Side-chain replacements in a minibinder against a Klebsiella transcriptional regulator

The target is a LuxR C-terminal-related transcriptional regulator from Klebsiella.

Target sequence: MKLYIITDNNFLYAGFANMFHGTLYKVHRISVNEVNEVNNTLISVGTFIIVDGINHAITSNGYRSLNYQNIPVFFYLNANRCFFSHLSGINILDASATTESLQNRLVNIFSEYQLNYANRVFFTKKEIHILHLFLSGMTSLKISQNITVNHRTVGGHLRHILEKTGIKNSAHIPILKNILIYHLAHYD

Starting binder sequence: MSDDERDERKNRRVNREMKAELLALVAEFKRAMAATSDEAEMERIHLQYNRDRKRIILEKDALLN

All structures and binding outcomes described here are computed predictions, and none comes from an experiment.

The first candidate changes V to L at position 26 and I to R at position 57 of the binder. V26, on helix 1, rests against target F110, S111 and Q114, while I57, on helix 2, lies against target Y117. Relative to the starting design, the pair is predicted to reduce affinity. The binder has no reliable placement, and neither replacement can be blamed from this comparison alone.

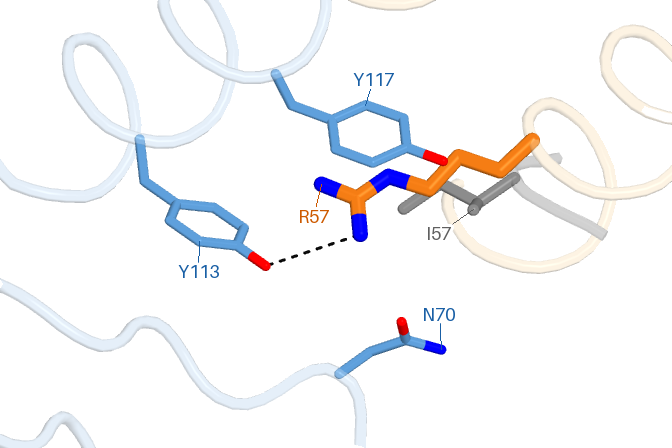
I to R at position 57, with the old side chain in gray, the new one in orange and target N70, Y113 and Y117 in blue. Here and below, any dashes link polar atoms that lie close in one sampled model; the text goes by what most predictions agree on, which may be fewer bonds.

The second candidate changes only I to R at position 57, the neighbor of target Y117. Modeling suggests that this loosens binding. No dependable pose shows why, but the new arginine may crowd and repel binder R53, one helical turn away.

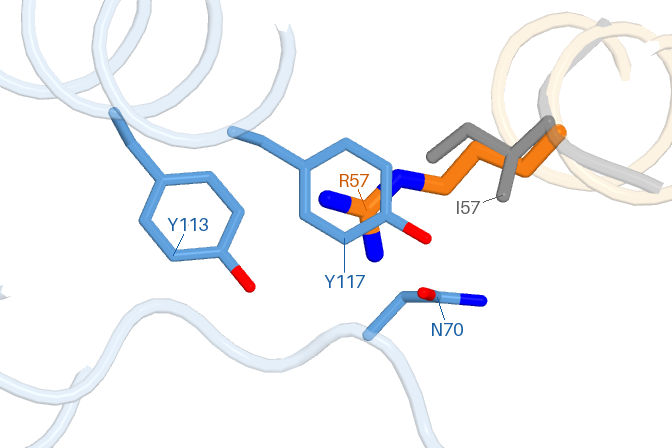
I to R at position 57, laid onto the earlier pose, with target N70, Y113 and Y117.

The third candidate changes N to D at position 11, where the asparagine touches target F122. Predicted affinity declines from the running best. The new contacts are uncertain, though a carboxylate may be costlier than a neutral amide to shield from water beside an aromatic ring.

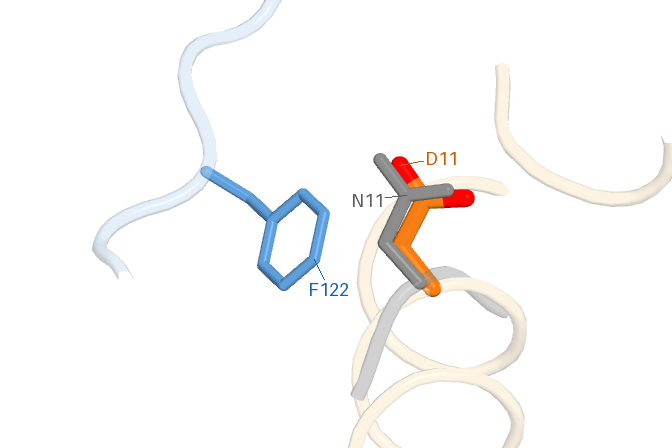
N to D at position 11, laid onto the earlier pose, with target F122.

The fourth candidate changes only V to L at position 26, which meets target F110, S111 and Q114. The replacement is expected to weaken affinity. The pose is unresolved, but the longer leucine may lack room among these residues.

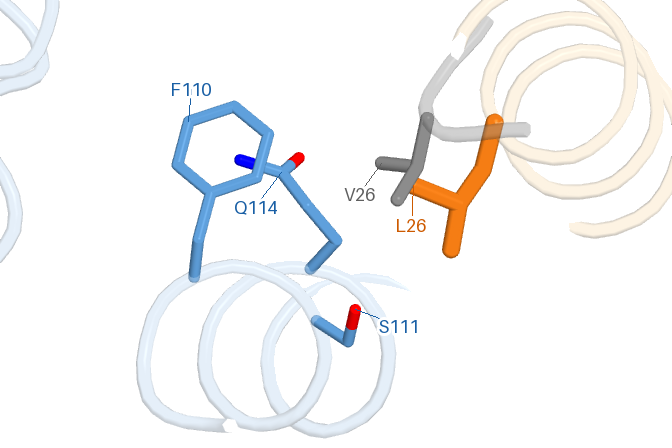
V to L at position 26, with target F110, S111 and Q114.

The fifth candidate changes D to L at position 4 and D to P at position 7. Binder D4 touches target T124, whereas D7 has no lasting target contact. Predicted binding is diminished, and the starting design remains the running best. No trustworthy pose emerges. Proline could disrupt helix 1, or the lost negative charges could matter, and the two effects cannot be separated.

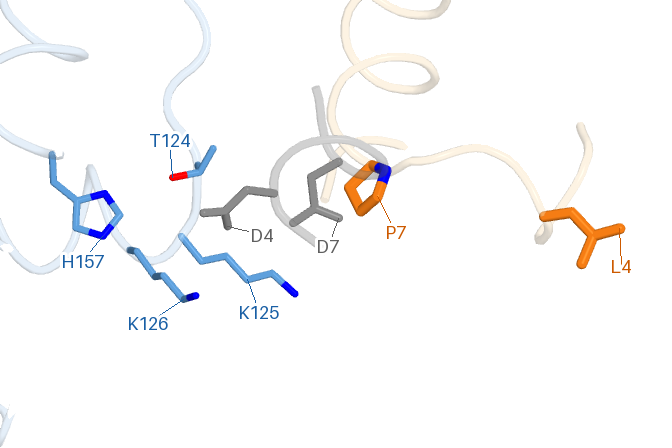
D to L at position 4 and D to P at position 7, laid onto the earlier pose, with target T124, K125, K126 and H157.

The sixth candidate changes N to Q at position 15 in helix 1. The asparagine hydrogen-bonds to the backbone of target A118 and leans on A118 and F122. The replacement is predicted to enhance affinity and is carried forward. Binder Q15 keeps the A118 bond and the F122 contact, and adds a bond to the backbone of target R120. Its extra methylene probably lets the amide reach both backbone sites.

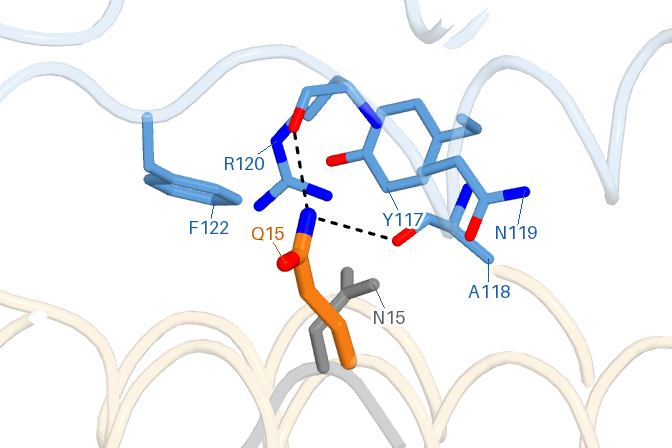
N to Q at position 15, with target Y117, A118, N119, R120 and F122.

The seventh candidate changes I to R at position 57, beside target Y117, now with binder Q15 present. Modeling suggests much looser binding than in the running best. The complex cannot be placed with confidence, and competition with binder R53 remains a plausible cause.

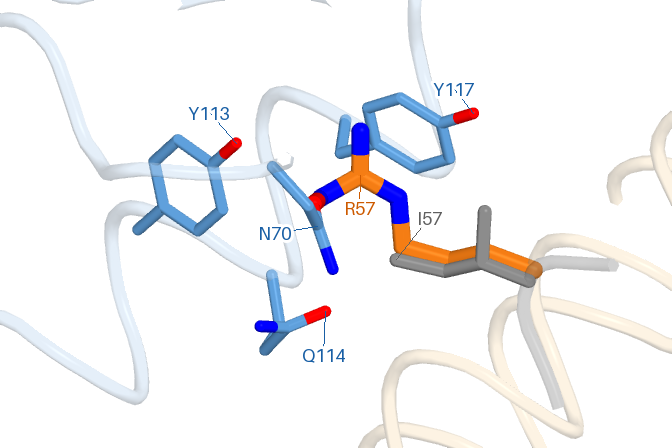
I to R at position 57, with target N70, Y113, Q114 and Y117.

The eighth candidate changes V to L at position 26 of the Q15 design, where valine still meets target F110, S111 and Q114. Predicted affinity falls far below the running best. No reliable contacts can be assigned, but the result again fits a site too cramped for leucine.

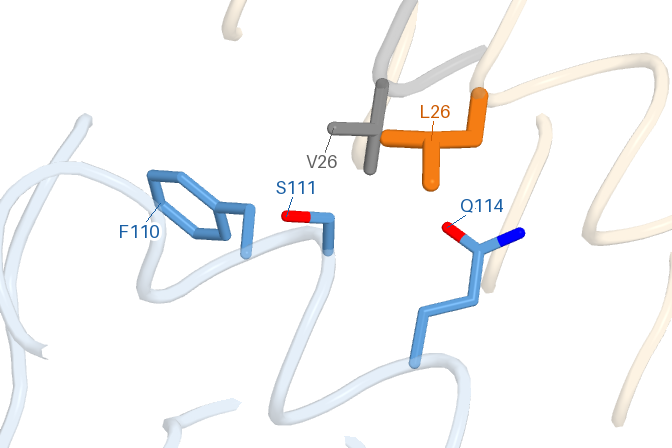
V to L at position 26, with target F110, S111 and Q114.

The ninth candidate changes L to K at position 22, a helix 1 residue lying against target Q114. This is expected to weaken affinity greatly. The geometry is undetermined, but lysine may bring a charge into a partly buried site that suits a nonpolar side chain.

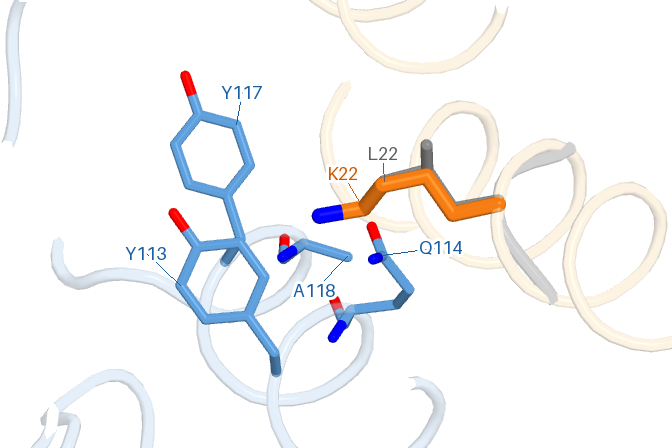
L to K at position 22, laid onto the earlier pose, with target Y113, Q114, Y117 and A118.

The tenth candidate changes D to W at position 4 and R to T at position 53. Binder D4 touches target T124, and R53, on helix 2, lies against and hydrogen-bonds to target Y113 and Q114. Predicted binding is diminished. W4 still touches T124 and T53 still bonds to Q114, but position 53 no longer reaches Y113 and the binder shifts. Binder K19 exchanges its contact with target L115 for a bond to N119, binder F29 leaves target F110, and binder K30 loses its bond to target S111. These losses may explain the decline, and either replacement could be responsible.

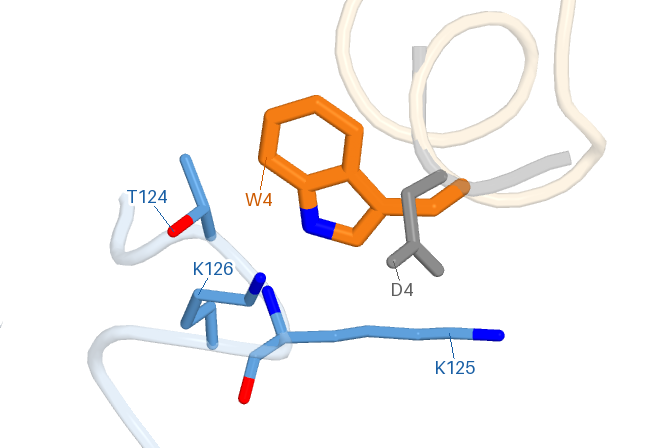
D to W at position 4, with the old binder laid onto the new pose beside target T124, K125 and K126.

The eleventh candidate changes L to P at position 22, next to target Q114. It is predicted to reduce affinity sharply. No credible pose results, and proline, lacking a backbone amide hydrogen, probably distorts helix 1 as well as removing leucine's packing.

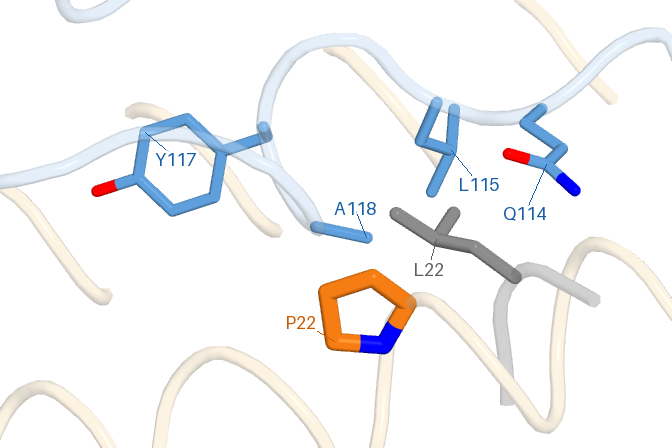
L to P at position 22, with target Q114, L115, Y117 and A118.

The twelfth candidate changes Q to R at position 15, where glutamine bonds to the backbone of target A118 and R120 and touches F122. Modeling suggests far looser binding than in the running best. The new contacts are unknown. Arginine is longer and its side chain cannot accept hydrogen bonds, so it may fit poorly where both amides find backbone partners.

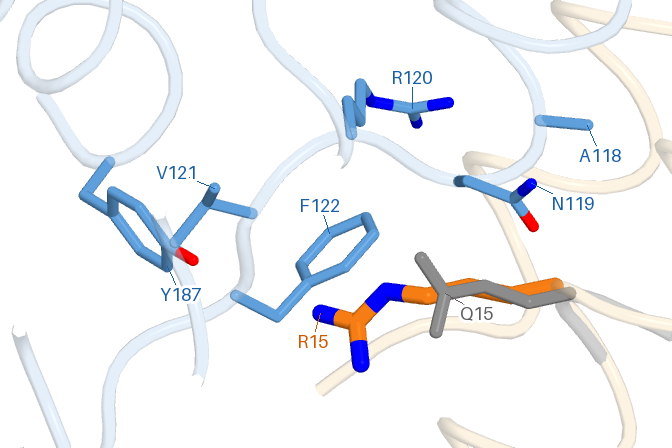
Q to R at position 15, laid onto the earlier pose, with target A118, N119, R120 and F122.

The thirteenth candidate changes R to G at position 53 and I to R at position 57. Binder R53 bonds to target Y113 and Q114, and I57 rests on target Y117. Predicted affinity improves over the running best, and both replacements are kept. G53 only grazes Q114, while R57 stays against Y117 and hydrogen-bonds to Q114 and to the side chain and backbone of target N70. Elsewhere, binder N11 gains contact with target F122, and binder H46 meets and bonds to target Y25. Binder K19 leaves target L115 and A118, and binder V26 leaves Q114. Because R57 fares poorly whenever R53 is present, glycine probably clears space and removes a competing charge. Glycine is not tested alone, so its separate contribution is unknown.

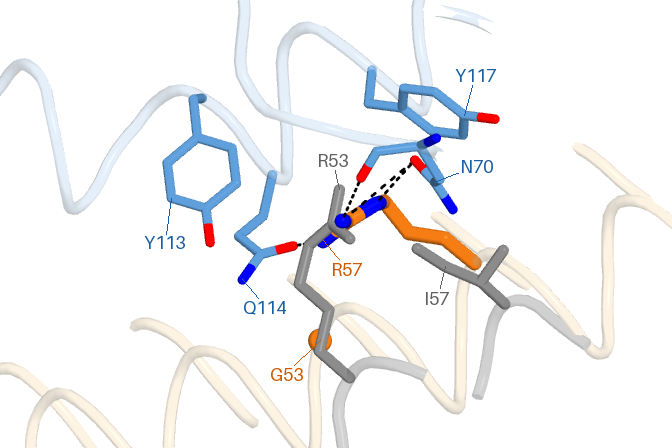
R to G at position 53 and I to R at position 57, with target N70, Y113, Q114 and Y117.

The fourteenth candidate changes H to F at position 46 in helix 2. The histidine sits among target M1, Y25 and F110 and hydrogen-bonds to Y25. The replacement is expected to weaken affinity. Phenylalanine keeps those neighbors and adds target F48, but cannot form the bond. Binder N11 also leaves target F122, and binder N50 loses its bond to the backbone of target V45. The added packing apparently does not repay the lost polar contacts.

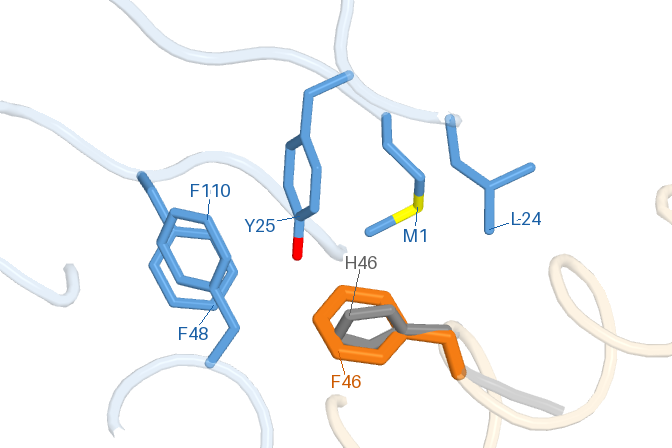
H to F at position 46, with target M1, L24, Y25, F48 and F110.

The fifteenth candidate changes V to L at position 26 in the design carrying Q15, G53 and R57, where valine now rests on target L115. Predicted binding is greatly enhanced, making this the running best. Leucine keeps the L115 contact, binder F29 gains target V107, binder H46 bonds to the backbone of target F110, and the backbone of binder Y49 bonds to target Q114. Position 26 now faces a different surface from the one where leucine was unfavorable, and the larger side chain probably has room to improve the nonpolar fit.

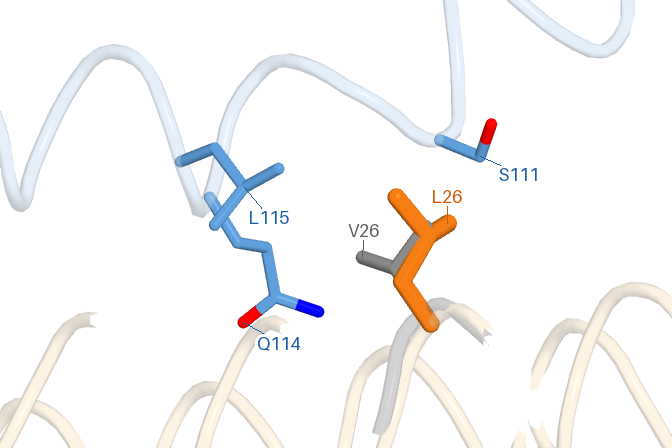
V to L at position 26, with target S111, Q114 and L115.

The sixteenth candidate changes E to L at position 39, a helix 2 residue touching target L24. It is predicted to be roughly neutral for affinity and is not retained. Leucine only brushes target G22 and L24, probably burying too little surface to matter.

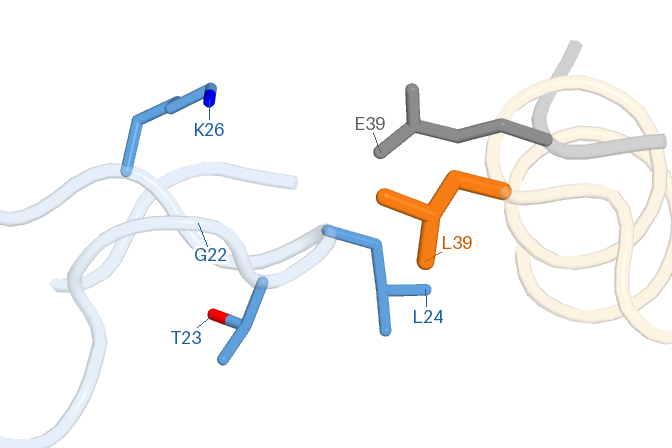
E to L at position 39, with target G22, T23, L24 and K26.

The best design overall is the fifteenth candidate, which carries Q15, L26, G53 and R57. It has a confidently modeled interface and is predicted to bind far better than the start.

Final binder sequence: MSDDERDERKNRRVQREMKAELLALLAEFKRAMAATSDEAEMERIHLQYNRDGKRIRLEKDALLN

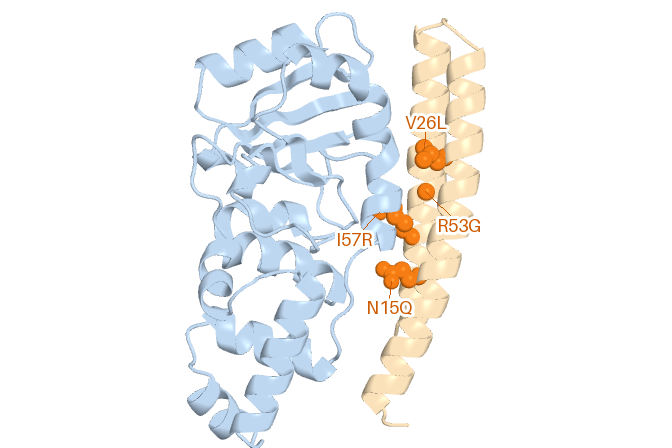
The whole final complex, with the target in pale blue, the binder in pale orange and side chains that differ from the start as orange spheres.

Against this target, the predictions favor nonpolar packing combined with well-placed hydrogen bonds. On binder helix 1, they favor glutamine at position 15 for the backbone of target A118 and R120, neutral asparagine at 11 beside target F122, and leucine at 22 against target Q114. Leucine at 26 is preferred once that position faces target L115. On helix 2, they favor histidine at 46, which both packs and bonds at target Y25 and F110, and arginine at 57 against target Q114 and Y117, paired with glycine at 53.

The predictions disfavor aspartate at binder position 11, arginine at 15, lysine or proline at 22, and phenylalanine at 46. They also disfavor L26 or R57 while R53 remains, so the side chains at these positions are best chosen together.